The target was a bacterial UspA domain-containing protein: MKILVGYDGTNAAKEALNLVKMHAKSFGATVDIVTSMEKGTENERERIEQAERGLEWAKSLFEDDNLECNTHLLIRGLAPGEDLVQFAEENQVDEIVVGVKRRSKVGKLLMGSTAQFIILQASCPVVSVK

The starting antibody Fv, numbered sequentially along each chain, was: VH: QVQLQESGPGLVKPSETLSLTCTVSGFSIRWSDWHWVRQAPGKGLEWLGVIKSTGRTNYNTPFTSRLTISVDTSKNQFSLKLSSVTAADTAVYYCARFLNFRLQHWGQGTLVTVSS VL: EIVLTQSPDFQSVTPKEKVTITCRASQSILYMLHWYQQKPDQSPKLLIKHTFLLHSGIPSRFSGSGSGTDFTLTINSLEAEDAATYYCQQSHSTPYTFGQGTKLEIK

Computed backbone of the complex, before any changes:
């Protein structure tokens, strides 16, 4: 079993990592942690360095439990949602886990365009974590 | 520590099939993408192809009709077969592990000579 | 297919000098450019990943820069052990490709 988790450094993404750790232990699954970067116009070196540091930190959460975990920094000219869905298809991922920011004035969950695209377009189960 | 070791015949006759095996230790072969790269004597590196953890393959254009990459998970090995070889296929052949979109772990390489 | 062209093909250098090696891609590969070092009779070793990122255990005298189609590997104070052939490699699109190599020799 292969689980994909999108990671962007947000608290929601960190909660997604915790859920993935539980699922990977329970199912004996491998984990792919993915950060997708859309090309920016400036400071790309610092953004790439920060993304890699974030992925290294995220991977470290899986090392103590002897879980098989790989990190991926995607810079392929795709929007993050498209990039994660394409990666999932290319690698026959069994489950995608995404963090969803809770930003609600009336108790409703505000969902970003990346998470919404993944939920609607992925061909495998998607688990959202708030 | 992940270690890769190439093995196979060092001499292959023209028109025959070159066959190599890469033995992986320290990591399960089913969880990564595995690559073959070669280097003709005195020349640069040439990417041959990959077998992905899904079992899908992708081959460099000149080799699409001659190259087969396969996996044996029970032996923790992957292999290369290159058919209809000529002297131009004389090279050091490397197996490598692909991680985070680059070739991070390499075998030590094995020379294969194509000669009568 | 994406062609990577390195320059120079060969350079004879004195220790402590700054060395630059360039890699040009035939089309944009964004930041998906990596550098490898190969010493004589050894397998290649990863130096720099994603244009800028120094691989674990690689000395800080190595650095990378660039984007899109133009990339540079820099060795700020060359040491004798840096005598090797250096390759760039792109992983933006399959087939993945290498530059032709740049050989550095010590005077």
């Amino acid at each position: 079993m292969k689980i994909l988790v999108g990671y962007d450094g947000t608290n929601a993404a960190k909660e997604a990592l915790n859920l993935v750790k539980m699922h990977a232990k329970s199912f004996g699954a491998t984990v792919d942690i993915v950060t997708s970067m859309e090309k920016g116009t400036e400071n790309e070196r610092e953004r790439i360095e920060q993304a890699e540091r974030g992925l290294e930190w995220a991977k470290s959460l899986f090392e103590d439990d002897n879980l098989e975990c790989n990190t991926h920094l995607l810079i392929r000219g795709l929007a993050p949602g498209e990039d994660l869905v394409q990666f999932a298809e290319e690698n026959q991922v069994d489950e995608i886990v995404v963090g969803v920011k809770r930003r609600s004035k009336v108790g409703k969950l505000l969902m970003g365009s990346t998470a919404q695209f993944i939920i609607l377009q992925a061909s495998c189960p998607v688990v959202s974590v708030k | 520590q992940v270690q890769l070791q190439e093995s196979g015949p060092g001499l292959v006759k023209p028109s025959e099939t070159l066959s190599l095996t890469c033995t992986v230790s320290g990591f399960s072969i089913r969880w990564s993408d595995w690559h073959w790269v070669r280097q003709a004597p005195g020349k640069g590196l040439e990417w041959l192809g990959v077998i992905k953890s899904t079992g899908r393959t992708n081959y460099n254009t000149p080799f699409t009709s001659r190259l087969t990459i396969s996996v044996d998970t029970s032996k923790n090995q992957f292999s290369l077969k290159l058919s209809s070889v000529t002297a131009a296929d004389t090279a050091v052949y490397y197996c490598a592990r692909f991680l985070n979109f680059r070739l991070q772990h390499w075998g030590q390489g094995t020379l294969v000579t194509v000669s009568s | 297919e994406i062609v990577l062209t390195q320059s120079p093909d060969f350079q004879s250098v004195t220790p402590k000098e700054k060395v630059t090696i360039t890699c040009r891609a035939s089309q944009s590969i964004l930041y998906m450019l990596h550098w490898y070092q190969q010493k004589p009779d050894q397998s290649p070793k990863l130096l720099i990943k994603h244009t800028f990122l120094l691989h674990s255990g690689i000395p800080s005298r190595f650095s990378g820069s660039g984007s899109g189609t133009d990339f540079t590997l820099t060795i700020n104070s060359l040491e004798a052990e840096d005598a090797a052939t250096y390759y760039c490699q792109q992983s933006h699109s399959t087939p993945y490709t290498f530059g032709q190599g740049t050989k550095l020799e010590i005077k």

All structures and binding effects here were computed rather than measured, so each should be read as a prediction.

The first variant made heavy F101S in CDR-H3, where the phenylalanine lay against target L74. It scored below the starting design, which remained the current lead. The complex could not be modelled with confidence; in this background, the small polar serine probably could not make up for the lost hydrophobic contact.

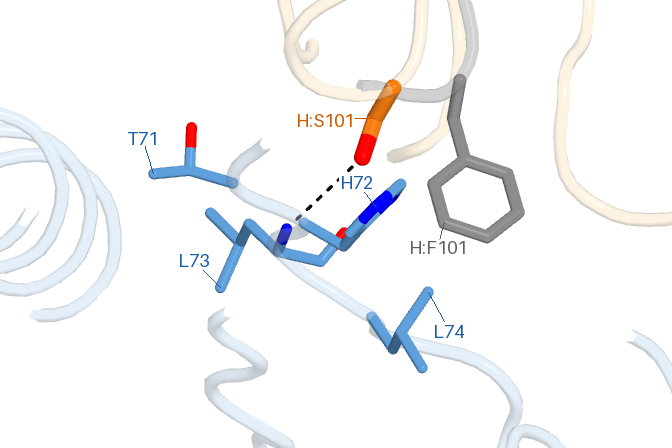
Heavy F101S beside target T71, H72, L73 and L74, with the old side chain in gray, the new one in orange and target residues in blue. In every panel, a dashed line is a polar contact in that particular model; a bond that most other predictions lack is treated as absent in the text.

Light L53F enlarged a CDR-L2 leucine that rested on I48, E49 and E52 of a target helix. Predicted affinity decreased. No reliable binding mode emerged, and the rigid ring may have fitted the helix surface less well than the branched leucine.

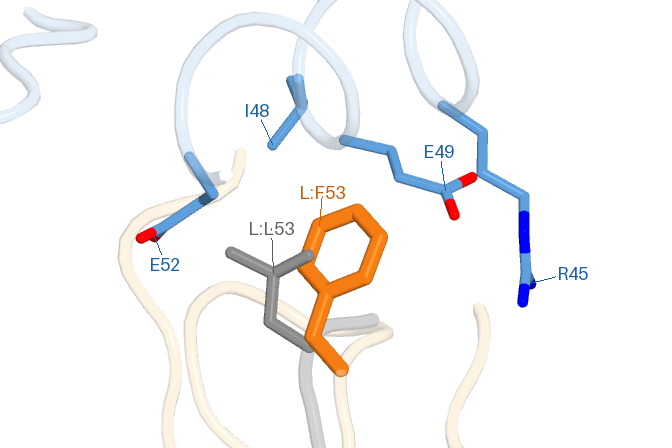
Light L53F with target R45, I48, E49 and E52.

Heavy W31G removed a CDR-H1 tryptophan that contacted target T30 and E68, hydrogen-bonding to E68 and, through its backbone, to target N70. The variant ranked far higher and became the current lead. Glycine only grazed target K2, E68 and N70, so the contacts did not explain the gain. Possibly the bulky indole had kept neighboring loops from settling against the target.

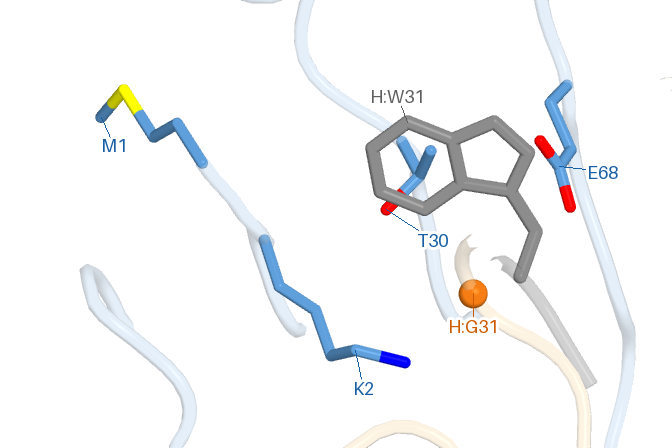
Heavy W31G near target K2, T30 and E68.

Light F52Y added a hydroxyl to the CDR-L2 ring that leaned on target R45 and I48. This was predicted to be very harmful, and the mutation was dropped. The antibody's placement became uncertain, perhaps because the hydroxyl found neither room nor a hydrogen-bond partner against the helix.

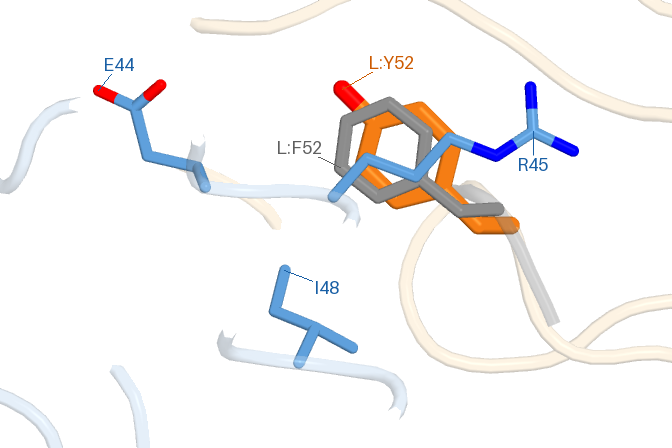
Light F52Y next to target E44, R45 and I48.

The next variant combined heavy S32D, N100R and R102N with light L30F. Heavy S32 had no stable contact, while heavy N100 touched target T71 and H72 and hydrogen-bonded to target E52 and the L73 backbone. Heavy R102 formed a salt bridge with target E52, and light L30 lay on target I75 and R76. The set scored far below the current lead and gave no dependable complex. Losing the polar bonds to target E52 was a plausible cause, but no single mutation could be blamed.

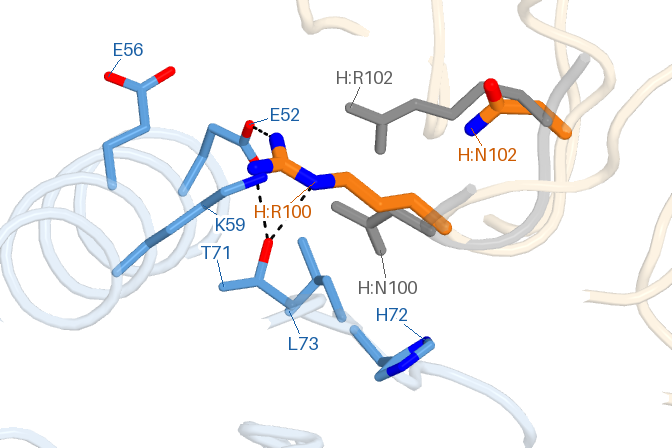
Heavy N100R and R102N among target E52, E56, K59, T71, H72 and L73.

Heavy R30K and N100R were then made with light Y31M and L53N. Heavy R30 brushed target E68, and heavy N100 linked target E52 to the T71–L73 strand. Light Y31 covered target E44, I48 and I75, and light L53 met target I48, E49 and E52. Predicted affinity decreased sharply, and the model could not place the antibody reliably. Reduced hydrophobic cover over target I48 may have contributed, as may the long, charged arginine at heavy 100.

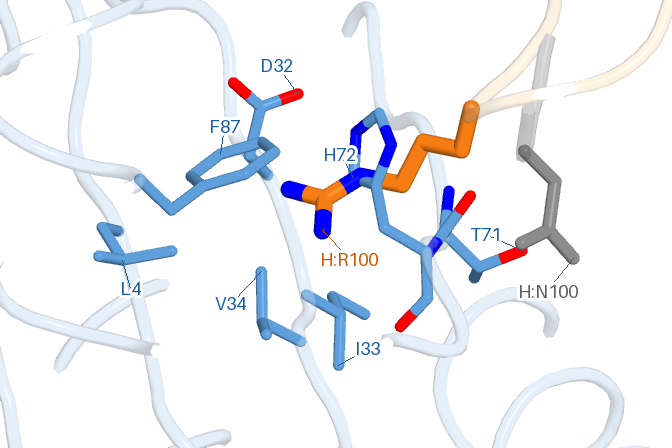
Heavy N100R, overlaid on the earlier design's pose, with target D32, T71, H72 and F87.

Light H50E replaced a CDR-L2 histidine that sat against target L73 and hydrogen-bonded to its backbone. The mutation was predicted to weaken binding greatly. There was no trustworthy structure to inspect, but glutamate normally cannot donate a hydrogen bond, and its charge may have been repelled by nearby target E52.

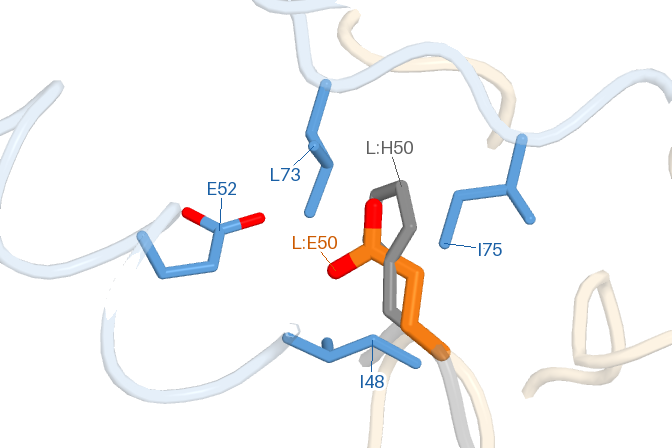
Light H50E with target I48, E52, L73 and I75.

Heavy R102K exchanged one positive side chain for another at the CDR-H3 salt bridge to target E52. It ranked lower than the current lead. Lysine held no lasting contact with the target, suggesting that the bridge needed arginine's reach and broad guanidinium group as well as its charge.

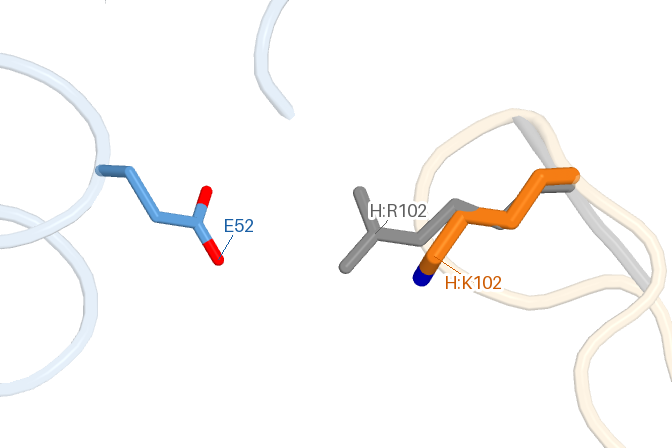
Heavy R102K and target E52.

Heavy L99Y changed a CDR-H3 leucine that only skimmed target N70. Predicted affinity increased, making this variant the current lead. Tyrosine lay against target K59 and N70 and hydrogen-bonded to both the side chain and backbone of target T71, while heavy F101 gained contact with target L73. The larger, polar-tipped ring apparently filled an underused space between the target's helix and strand.

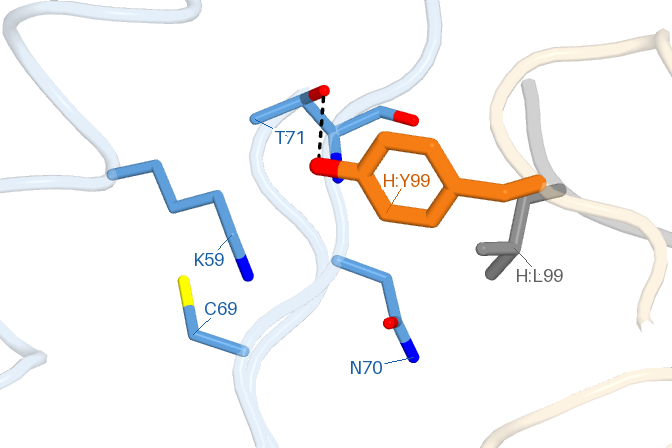
Heavy L99Y beside target K59, C69, N70 and T71.

Heavy T54S and F101S came together with light L30G and F52L. Heavy T54, in CDR-H2, had contacted target N91 and Q92, and heavy F101 target H72, L73 and L74. Light L30, in CDR-L1, had met target I75 and R76, and light F52 target R45 and I48. The variant scored above the current lead and replaced it, carrying all four mutations forward.

Heavy S54 and S101 now hydrogen-bonded to the target backbone at N91 and L73, respectively. Light G30 scarcely reached target I75, and light L52 touched target E44 and R45, bonding to R45 through its own backbone. Heavy R30 engaged target G28, T30 and E68, whereas heavy R97 and Y99 let go of target N70, and Y99 also lost its bond to the target T71 backbone. Smaller side chains seemed to let the interface reseat. No one mutation could be credited, and heavy F101S, unfavorable alone earlier, may have depended on its new surroundings.

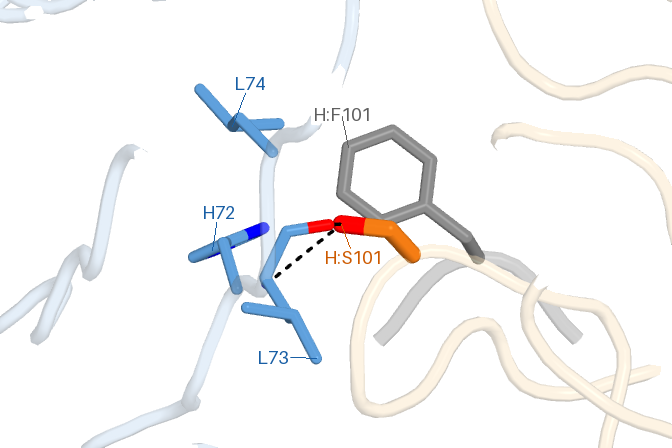
Heavy F101S against target H72, L73 and L74.

Heavy N100Y replaced an asparagine that by now held target T71 through both a side-chain hydrogen bond and a backbone pairing. It was predicted to be harmless but no help, and was not kept. Tyrosine preserved the pairing and contacted target E52, L55 and T71, while heavy S28 reached target E68 and heavy F98 target H72. The added packing may simply have offset the lost side-chain bond.

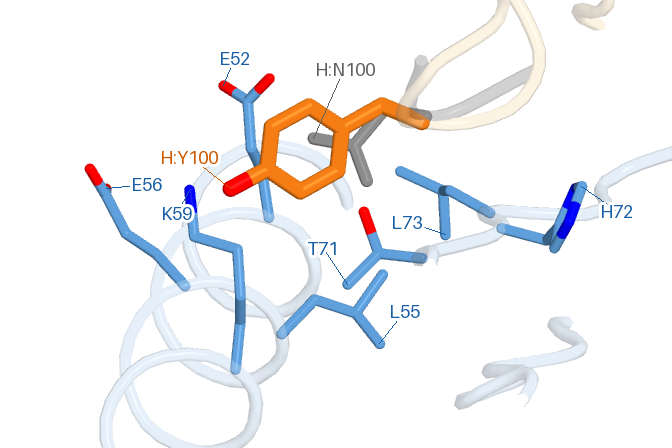
Heavy N100Y with target E52, L55, E56, K59 and T71.

Heavy N100F put phenylalanine in place of the same asparagine at target T71. The variant ranked about level with the current lead, which stayed unchanged. The ring met target E52, L55, E56 and T71, and the backbone pairing again survived. That pairing probably mattered more than the choice among these neutral side chains.

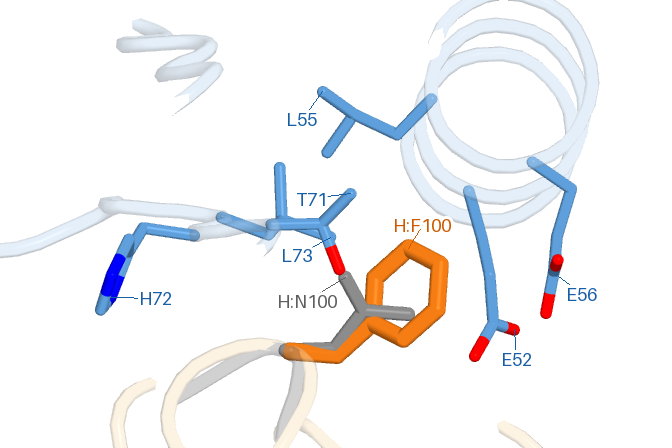
Heavy N100F with target E52, L55, E56 and T71.

Another variant joined heavy R102Q to light I29L, G30L and Y31W. Heavy R102 supplied the salt bridge to target E52, and light I29 and G30 lightly touched target I75. Light Y31 nestled among target K39, E44, I48 and I75, pairing its backbone with that of I75. The combination ranked far lower. The salt bridge and backbone pairing both vanished, light M32 lost target L74 and R76, and light H50 traded its bond to the target L73 backbone for one to target E52. New contacts, including light L30 with target K39, I75 and R76, apparently could not compensate, though the mutations' separate effects were unresolved.

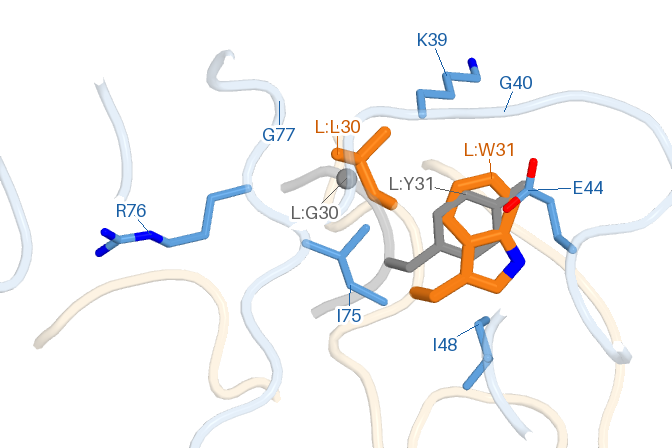
Light Y31W and G30L near target K39, E44, I48, I75 and R76.

Heavy R30K and S32V were tried with light G30W and H50Y. Heavy R30 bonded to the target G28 backbone and touched target T30 and E68, while heavy S32 grazed target N70 and light G30 target I75. Light H50 contacted target I48, L73 and I75 and bonded to the L73 backbone. Together the mutations were predicted to weaken binding. Heavy K30 kept only target E68, heavy V32 had no stable partner, and light Y50 lost the backbone bond. Light W30 gained target K39, R76 and G77, but heavy S54 and R56 lost bonds to the target backbone at N91 and E89. The combined loss of backbone hydrogen bonds may have outweighed the added surface.

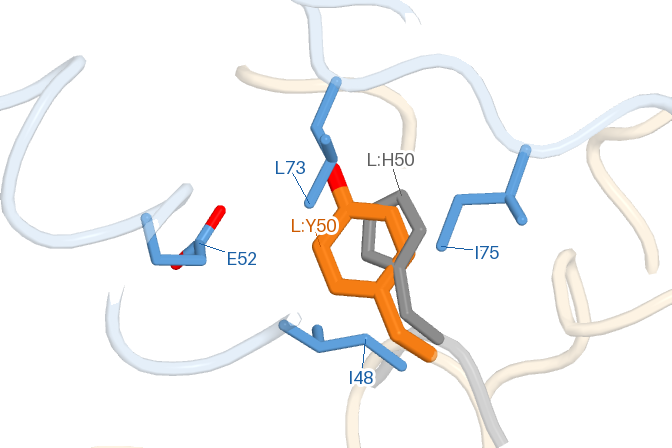
Light H50Y among target I48, E52, L73 and I75.

Light Y31P replaced the CDR-L1 tyrosine that contacted target K39, E44, I48 and I75 and paired with the I75 backbone. A large decrease in predicted affinity followed. Proline touched target G40, I48 and I75 without the pairing, and light M32 lost target L74. With no backbone NH and a small, constrained ring, proline probably disturbed both the loop's shape and its packing.

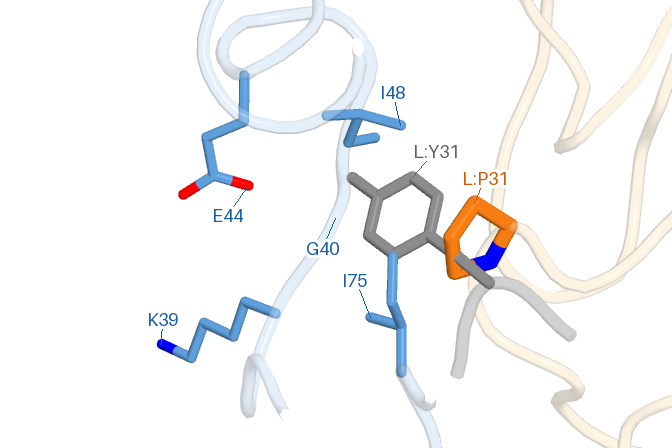
Light Y31P beside target K39, G40, E44, I48 and I75.

Heavy R56Q was combined with light I29N, M32W and L52W. Heavy R56, in CDR-H2, bonded to the target backbone at E89 and E90 and lay along target E90 and Q92. Light I29 skimmed target I75, light M32 fitted against target L74, I75 and R76, and light L52 met target E44 and R45. This variant scored far below the current lead, with no well-defined binding mode. Two tryptophans may have crowded the interface, though the other mutations could also have been responsible.

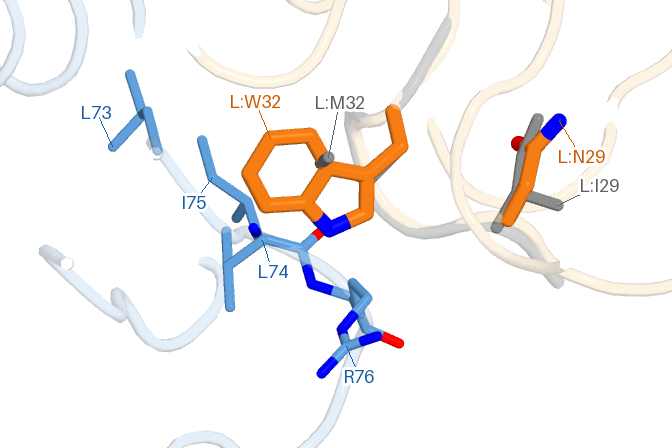
Light M32W and I29N, overlaid on the earlier design's pose, with target L73, L74, I75 and R76.

Heavy G31Q added a side chain where glycine made only faint contact with target K2, T30, E68, C69 and N70. Predicted affinity was essentially unchanged, and glycine was retained. Glutamine rested on target E68, but heavy R30 lost target G28 and T30, and heavy F98 lost its backbone bond to target N70. The gain and losses appeared to cancel.

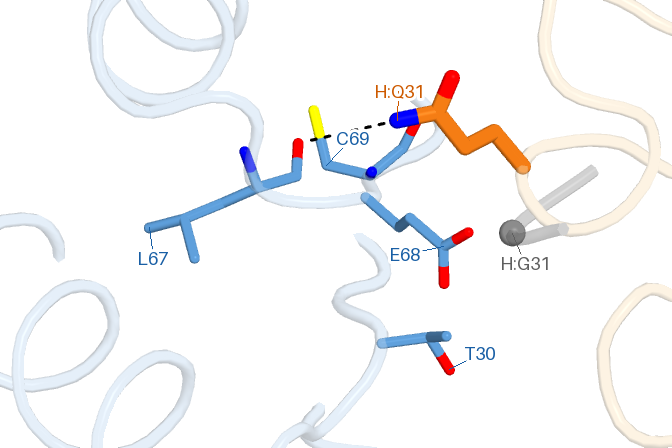
Heavy G31Q near target T30, L67, E68 and C69.

The best design overall carried heavy W31G, T54S, L99Y and F101S with light L30G and F52L. It ranked far higher than the start and had a confidently modelled interface: VH: QVQLQESGPGLVKPSETLSLTCTVSGFSIRGSDWHWVRQAPGKGLEWLGVIKSSGRTNYNTPFTSRLTISVDTSKNQFSLKLSSVTAADTAVYYCARFYNSRLQHWGQGTLVTVSS VL: EIVLTQSPDFQSVTPKEKVTITCRASQSIGYMLHWYQQKPDQSPKLLIKHTLLLHSGIPSRFSGSGSGTDFTLTINSLEAEDAATYYCQQSHSTPYTFGQGTKLEIK

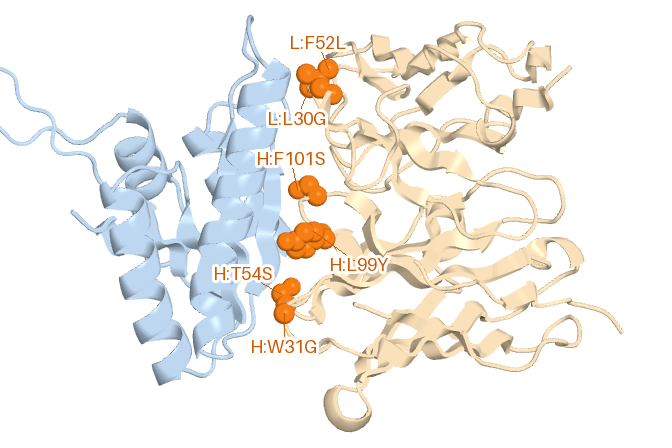
The final complex, with the target in pale blue, the binder in pale orange and side chains that differ from the start as orange spheres.

Overall, the predictions favored a binder that hydrogen-bonded along target N70–R76, largely to the backbone, while covering the neighboring helix. Heavy F98, N100 and S101 and light Y31, H50 and H92 supplied those bonds, with flexible light M32 lying over target L74–R76. Tyrosine was preferred at light 31 and histidine at light 50, whereas heavy 100 accepted asparagine or an aromatic ring. Along the helix, the models favored arginine at heavy 102, which shared target E52 with light K49, tyrosine at heavy 99 against target E56 and K59, and nonpolar side chains such as leucine at light 52 and 53. Heavy R30, K52, S54 and R56 added bonds to the target backbone at the edges.

The predictions argued against tryptophan at heavy 31, where glycine or glutamine served, and against lysine at heavy 102, proline at light 31, glutamate at light 50, tyrosine at light 52 and phenylalanine at light 53. Arginine at heavy 100 and tryptophans in the light-chain loops appeared only in lower-ranking combinations, so the case against them was less certain. Likewise, the small residues at heavy 54, heavy 101 and light 30 were favored only as a set with light L52.